Mutations in a minibinder against a SET domain-containing protein

The target was a SET domain-containing protein, possibly a single domain of it: MYRPLPDGLTIKESNVQGLGLFATKDFDADIVLGIVHIQNKNFPHGYIRTALGAFYNHSEDPNCVNVKGFWHQLPVCYLKTIRTIKAGEELTAKYTLYKDFKE

The starting minibinder had 68 residues: MSELEKQELLDMILGGADPDEVAKYKKPYVKFFKELGINVTEKDIQDAVDDMKKNGEEPRKYYYEKYQ

A model of the two together, with the target as the first chain:
Amino acid sequence: MYRPLPDGLTIKESNVQGLGLFATKDFDADIVLGIVHIQNKNFPHGYIRTALGAFYNHSEDPNCVNVKGFWHQLPVCYLKTIRTIKAGEELTAKYTLYKDFKE
Amino acid sequence: MSELEKQELLDMILGGADPDEVAKYKKPYVKFFKELGINVTEKDIQDAVDDMKKNGEEPRKYYYEKYQ
Repeated sequence: MYRPLPDGLTIKESNVQGLGLFATKDFDADIVLGIVHIQNKNFPHGYIRTALGAFYNHSEDPNCVNVKGFWHQLPVCYLKTIRTIKAGEELTAKYTLYKDFKE
Repeated sequence: MSELEKQELLDMILGGADPDEVAKYKKPYVKFFKELGINVTEKDIQDAVDDMKKNGEEPRKYYYEKYQ
């Protein structure tokens, strides 16, 4: 049985737009939550979007950031907290923090 | 990649994806998975899309509510 989101995350009606990504537990700052993009030139904009990457919303005052990295030698983009997150908060990032990952 | 890692990758990409977007890019997905040693066919991808669509208005929301 699939669990497309990491533990401590869920999908709910967003306070911003449509569906959004929400915490179900507290997170400290600087915690990597999971992979949002897998880089691949054969896909639009140069990446495959994961389930996690499909549900977080943009904010001009975000509590998360996208960070380049690797997962088993695959070049990926992670979602990472930039401050303490309380259970029940919506998780957001600024889409334009990485020009190569514009949506 | 181990078999567990391959399954984790499949879950990450297909388990909560937008079924219309997945259906649009079946050949690129097959190529991507094959390069990683994951032998899925276009039929396998279409079967996953069809399964996602059977869950009603928002199949991704259904999965998350059921298995959180």

Every structure and every effect on binding described here was predicted by computation, and none was measured.

The first variant put glutamine in place of binder Tyr67, a loop residue that grazed target Tyr2 and Arg3. Predicted binding was on par with that of the reference, meaning the best design so far, initially the starting sequence. Glutamine lay against target Thr10 and hydrogen-bonded to it, apparently exchanging one minor contact for another. Only improvements were carried forward, so tyrosine stayed.

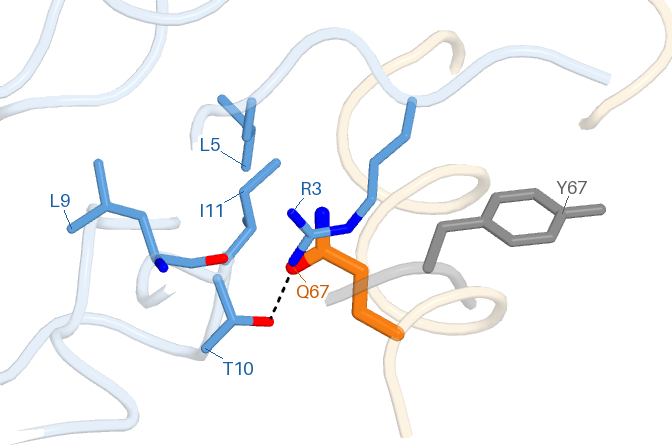
Glutamine (orange) in place of binder Tyr67 (gray), with target residues including Arg3 and Thr10 in blue. These views use one predicted model apiece and draw its polar contacts as dashes; the text goes by what most predictions agree on, which may be fewer bonds.

Glycine in place of binder Lys61 removed a fourth-helix side chain that brushed target Leu19. The mutation was worth a look because it did not move predicted binding. Glycine made no lasting target contact, which suggested that the lysine had contributed little.

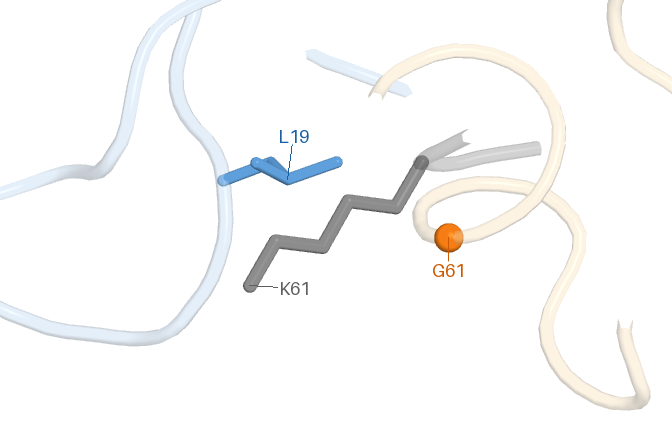
Glycine in place of binder Lys61, beside target Leu19.

Phenylalanine in place of binder Gln7 changed a first-helix position that had no consistent contact with the target. It was predicted to be neutral for binding. The ring found no partner either, so the added hydrophobic surface presumably went unused.

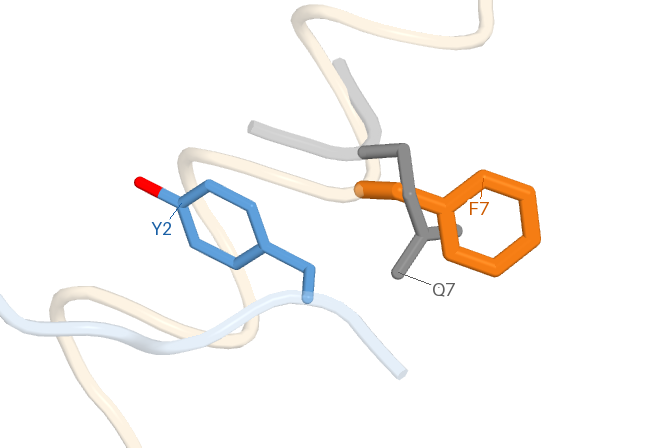
Phenylalanine in place of binder Gln7, with target Tyr2.

The next variant combined phenylalanine in place of binder Leu36, which rested on target Leu74 from the second helix, with methionine in place of the lightly engaged binder Tyr67. Computed binding matched that of the reference. Phenylalanine kept the Leu74 contact, while methionine settled against target Arg3 and Leu5 without evident benefit.

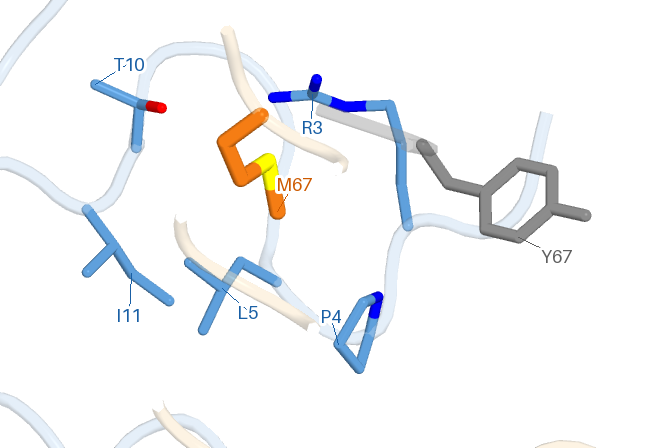
Methionine in place of binder Tyr67, near target Arg3, Pro4 and Leu5.

Isoleucine in place of binder Met12 came with asparagine in place of binder Gln68, a terminal residue with no regular target partner. Met12, in the first helix, had packed against target Ile35 and Thr50 and shared a backbone hydrogen bond with target Ala51. The pair was of interest because it left predicted binding unchanged. Isoleucine lost Ile35 but kept Thr50 and the backbone bond, so the Ile35 contact seemed dispensable. Asparagine remained unengaged.

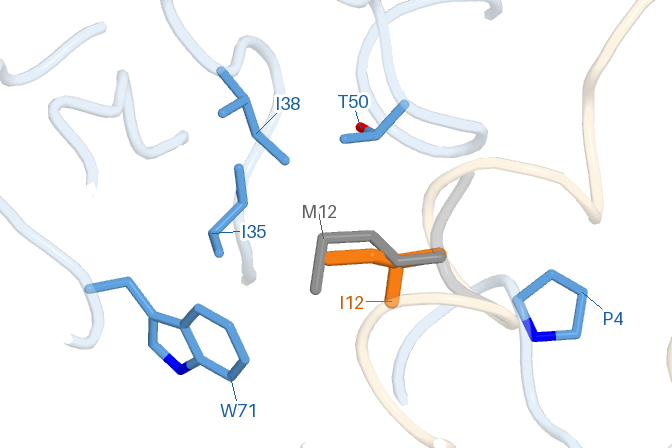
Isoleucine in place of binder Met12, with target Ile35, Thr50 and Trp71.

Leucine in place of binder Phe32 altered a second-helix residue that nestled against target Ile38, Ile48 and Leu74. The mutation was predicted to be unfavorable for binding. The binder could no longer be placed reliably on the target, so its new contacts were unknown. Leucine, though hydrophobic, may have been unable to span these aliphatic side chains as the broad ring had.

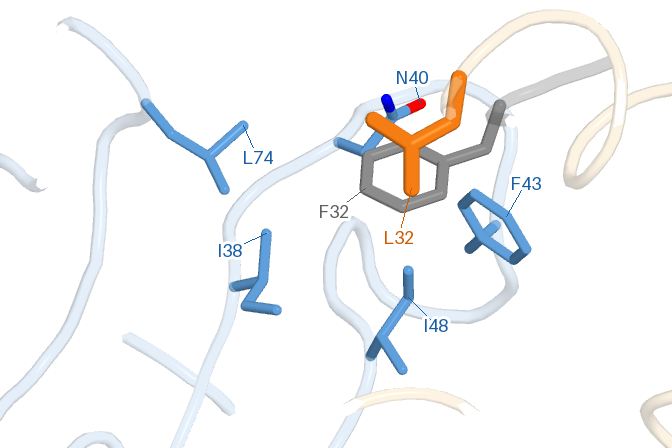
Leucine in place of binder Phe32, with target Ile38, Ile48 and Leu74.

Arginine in place of binder Lys31 kept the positive charge at a second-helix position that only just reached target Asn42. Modelled binding was level with that of the reference. Arginine made the same faint contact, as might be expected at the rim of an interface.

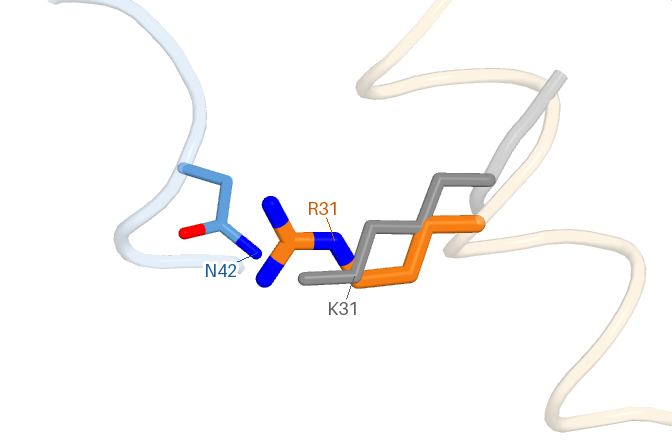
Arginine in place of binder Lys31, beside target Asn42.

Another variant put tryptophan in place of both binder Glu5 and binder Tyr67. Glu5, in the first helix, had leaned on target His72 and hydrogen-bonded to it, while Tyr67 had skimmed target Tyr2 and Arg3. The combination merited attention because two bulky rings did not shift predicted binding. Binder Trp5 covered target Trp71 and His72 without the hydrogen bond, and binder Trp67 met target Pro4. Target Trp71 also exchanged binder Met1 for binder Met12 as a partner, so gains and losses may have cancelled.

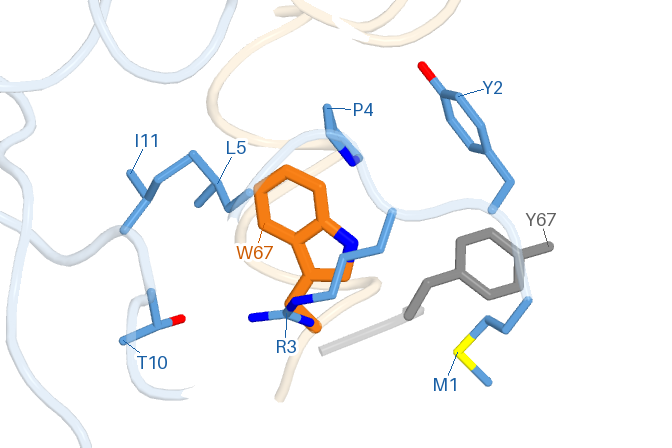
Tryptophan in place of binder Tyr67, near target Tyr2, Arg3 and Pro4.

Phenylalanine in place of binder Tyr25 took the hydroxyl off a second-helix ring that lay against target Phe43 and Pro44. It was computed to be neutral for binding. The ring kept only Pro44, and elsewhere binder Tyr64 gained contact with target Glu13. The hydroxyl therefore appeared unnecessary.

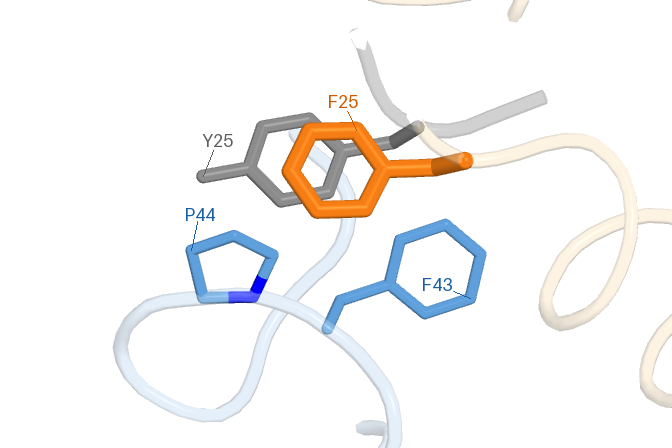
Phenylalanine in place of binder Tyr25, with target Phe43 and Pro44.

Histidine in place of binder Lys61 was paired with lysine in place of binder Tyr67. The old residues had made glancing contacts, the first with target Leu19 and the second with target Tyr2 and Arg3. Predicted binding was comparable to that of the reference. Histidine still brushed Leu19 and the new lysine held nothing on the target, again suggesting that both positions were peripheral.

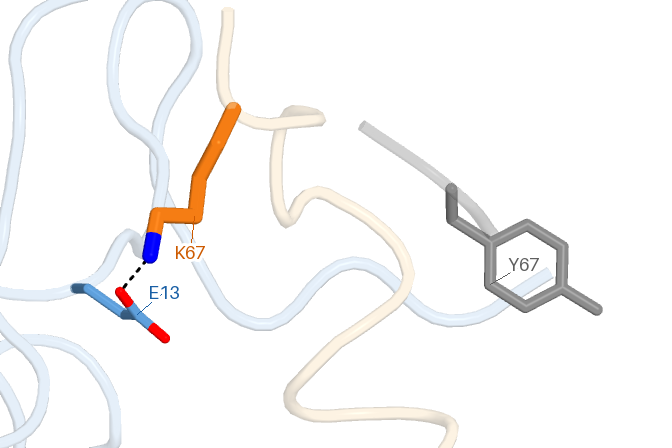
Lysine in place of binder Tyr67, with target Glu13.

Aspartate in place of binder Tyr67 brought a negative charge to the position bordering target Tyr2 and Arg3. It was instructive because it made no real difference to computed binding. Aspartate did form a salt bridge with Arg3, but such a pair may barely repay the cost of drawing both charges away from water.

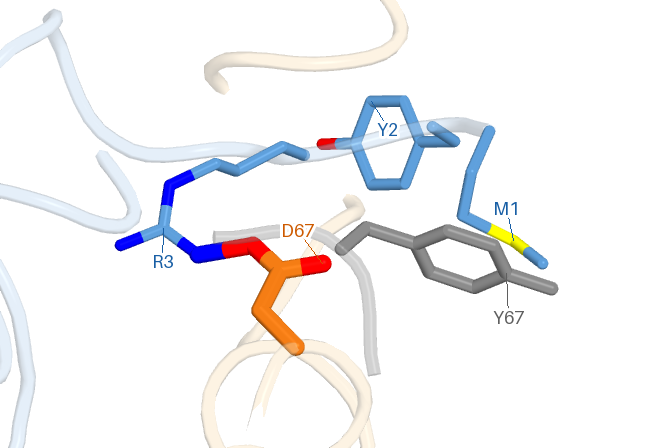
Aspartate in place of binder Tyr67, near target Met1, Tyr2 and Arg3.

Alanine in place of binder Glu58, a loop residue without a stable target contact, accompanied glutamate in place of binder Arg60, which touched target Phe55 from the fourth helix. Together they were predicted to be neutral for binding. Neither new residue engaged the target. Arg60 may have contributed little in this reference, although compensation between the mutations could not be excluded.

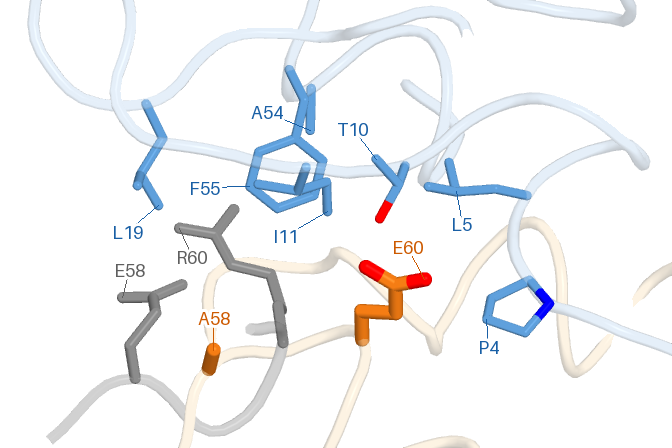
Glutamate in place of binder Arg60 and alanine in place of binder Glu58, with target Ile11, Leu19 and Phe55.

Glutamine in place of binder Met12 introduced a polar side chain where methionine had met target Ile35 and Thr50 and bonded through its backbone to target Ala51. Predicted binding was better than that of the reference, and this variant became the new reference. Glutamine kept the backbone bond but packed against target Pro4 instead. Binder Asp11 gained a hydrogen bond to the backbone of target Arg3, while binder Glu5 stopped resting on target His72. The benefit may have come from closer engagement of the target's N-terminal loop, which isoleucine had not produced.

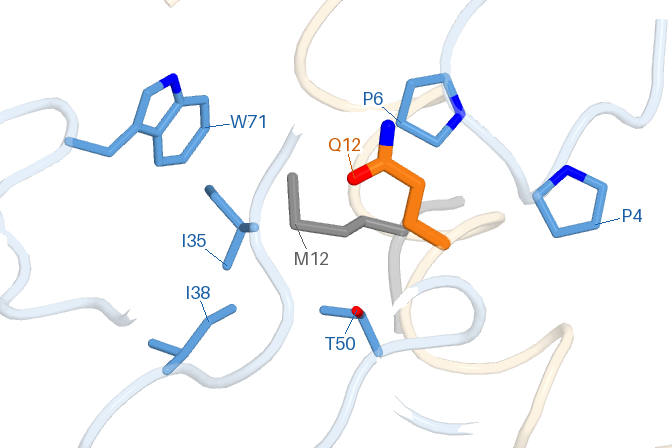
Glutamine in place of binder Met12, with target Pro4, Ile35 and Thr50.

Glutamine in place of binder Glu8 removed a charge from a first-helix position with no persistent target contact. The mutation deserved a look because it left modelled binding where it was. The new side chain reached target Tyr2, but that contact was apparently too slight to matter.

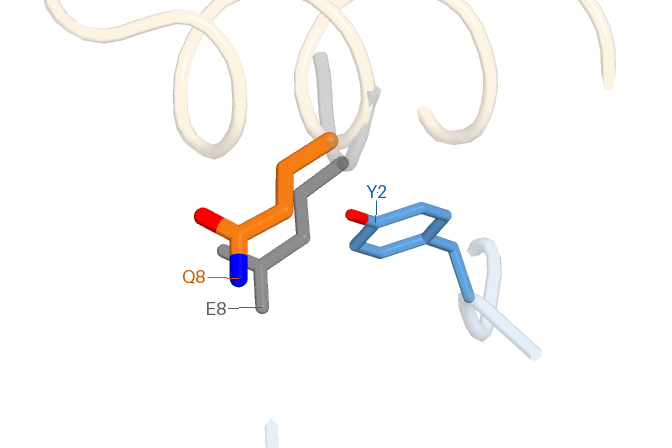
Glutamine in place of binder Glu8, beside target Tyr2.

Lysine in place of binder Arg60 and phenylalanine in place of binder Tyr63 were tried together in the fourth helix. Both old residues had touched target Phe55, and Arg60 by then also hydrogen-bonded to the backbone of target Ala54 and Phe55. The pair was neutral for predicted binding. Lysine lost hold of the target, whereas phenylalanine sat among target Pro4, Leu5, Ile11 and Phe55. Wider hydrophobic packing may have offset the lost bonds, but neither mutation was tested alone.

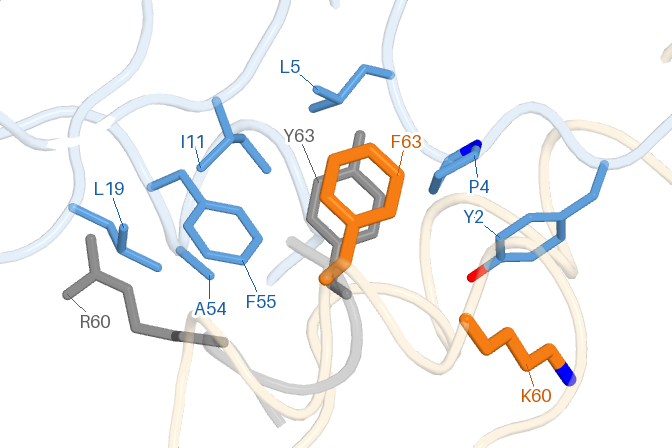
Phenylalanine in place of binder Tyr63 and lysine in place of binder Arg60, with target Pro4, Leu5, Ile11 and Phe55.

Isoleucine in place of binder Ala48 enlarged a third-helix residue that lay away from the target. Computed binding exceeded that of the reference, and the mutation joined Gln12 in a new reference. Isoleucine did not reach the target either. However, binder Arg60 gained packing against target Ile11 and Leu19 and a hydrogen bond to target Asn57, while binder Phe32 lost target Leu74. The larger side chain may have adjusted how the binder's helices fitted together, and so repositioned Arg60.

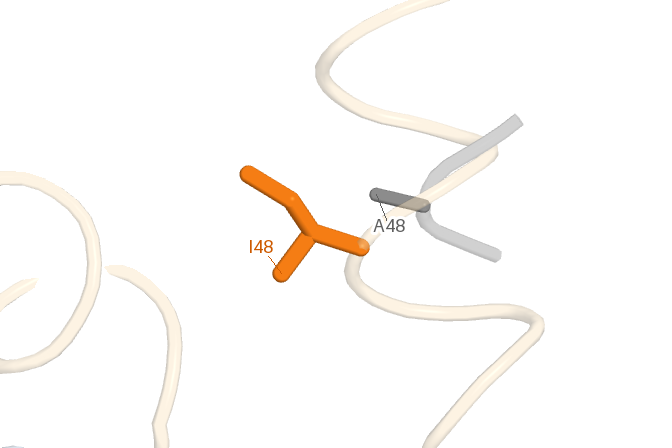
Isoleucine in place of binder Ala48, with no target residue near enough to be drawn.

Glutamine in place of binder Arg60 came next. In this reference the arginine lay against target Ile11, Leu19 and Phe55, and hydrogen-bonded to target Asn57 and the backbone of Leu19 and Phe55. The mutation was worth examining because it impaired predicted binding. Glutamine retained only the packing against Phe55. Binder Tyr62 lost target Tyr2 and binder Tyr63 lost target Phe55, although binder Phe32 and Leu36 regained target Leu74. The shorter amide probably could not replace arginine's reach and multiple hydrogen-bond donors. Earlier replacements may have been tolerated because this network was less developed, or because each came with a second mutation.

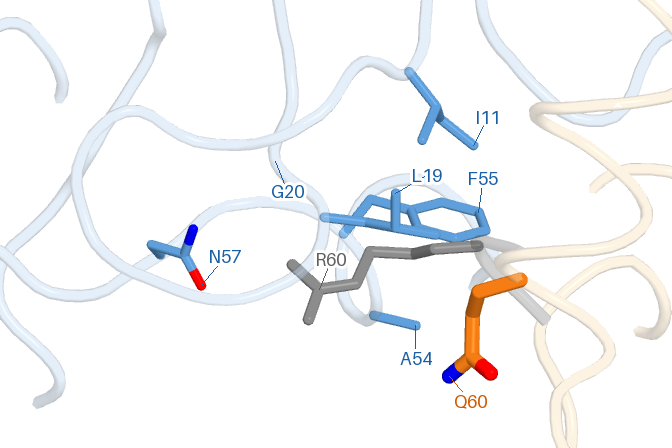
Glutamine in place of binder Arg60, with target Ile11, Leu19, Phe55 and Asn57.

Valine in place of binder Phe32 shortened a side chain that then rested on target Ile38 and Ile48. It was predicted to be strongly unfavorable for binding. As with leucine, no trustworthy arrangement of the complex emerged. Both results suggested that this hydrophobic patch needed a large side chain, though they did not separate size from aromatic character.

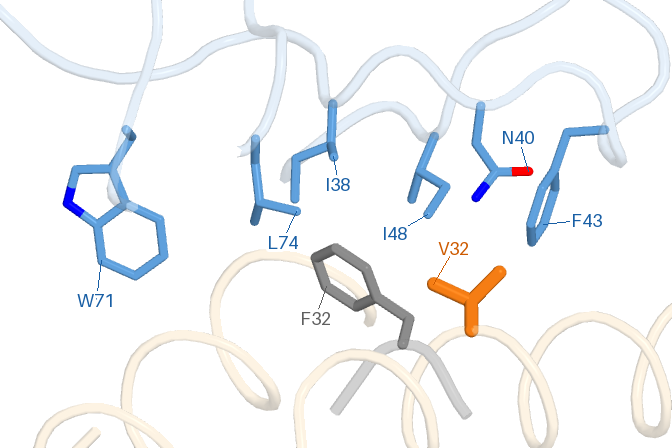
Valine in place of binder Phe32, with target Ile38, Phe43, Ile48 and Leu74.

Tyrosine in place of binder Gly15 was combined with leucine in place of binder Val22. Gly15, in the first helix, had only grazed target Tyr2, Pro4, Ala51 and Phe55, and Val22, in the second, had no settled target contact. Predicted binding was far better than that of the reference, and both mutations were kept. Tyrosine packed against target Tyr2, leucine stayed off the target, and binder Phe32 recovered target Leu74. The new ring may have filled space left open by glycine, and leucine may have improved packing within the binder, but their contributions could not be separated.

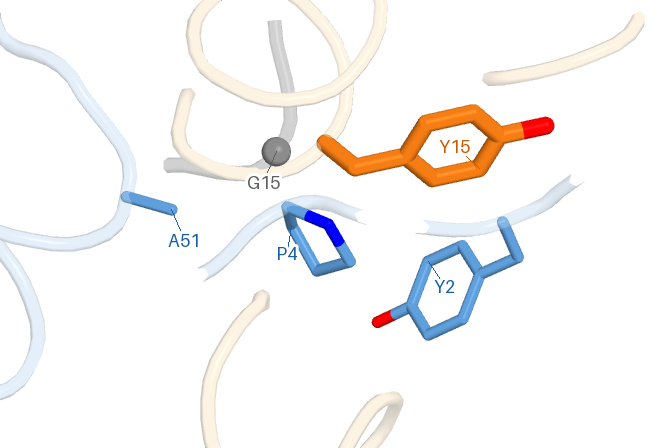
Tyrosine in place of binder Gly15, with target Tyr2, Pro4 and Ala51.

That variant was the best overall and was predicted to bind far better than the starting design, with a confidently modelled interface. It carried glutamine in place of Met12, tyrosine in place of Gly15, leucine in place of Val22 and isoleucine in place of Ala48.

Its sequence was: MSELEKQELLDQILYGADPDELAKYKKPYVKFFKELGINVTEKDIQDIVDDMKKNGEEPRKYYYEKYQ

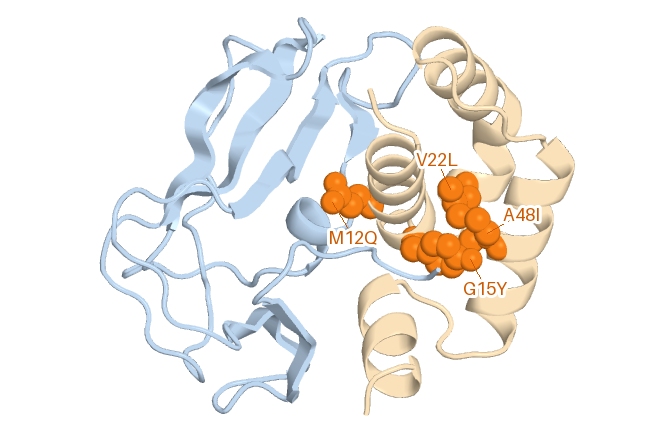
The whole final complex, with the target in pale blue, the binder in pale orange and the side chains that differ from the start as orange spheres.

The predictions favored a binder that held three areas of this target. The hydrophobic patch of target Ile38, Ile48 and Leu74 was best served by a large ring at binder position 32, with binder Tyr25, Pro28 and Tyr29 covering nearby target Phe43 and Pro44. At the target's N-terminal loop, the favored arrangement had binder Gln12 against target Pro4 with its backbone bonded to target Ala51, binder Asp11 bonded to the backbone of target Arg3, and binder Tyr15 against target Tyr2. Around target Ile11, Leu19, Phe55 and Asn57, it had the long, hydrogen-bonding arginine at binder position 60, supported by the rings of binder Tyr63 and Tyr64.

Away from the interface, the predictions favored isoleucine at binder position 48, and leucine at 22 in company with Tyr15. Mutations tried at binder positions 7, 8, 31, 61 and 67 offered little, even when they added a hydrogen bond or salt bridge. The changes that the predictions argued against were a smaller aliphatic residue in place of binder Phe32, and glutamine in place of binder Arg60 once its hydrogen-bond network had formed.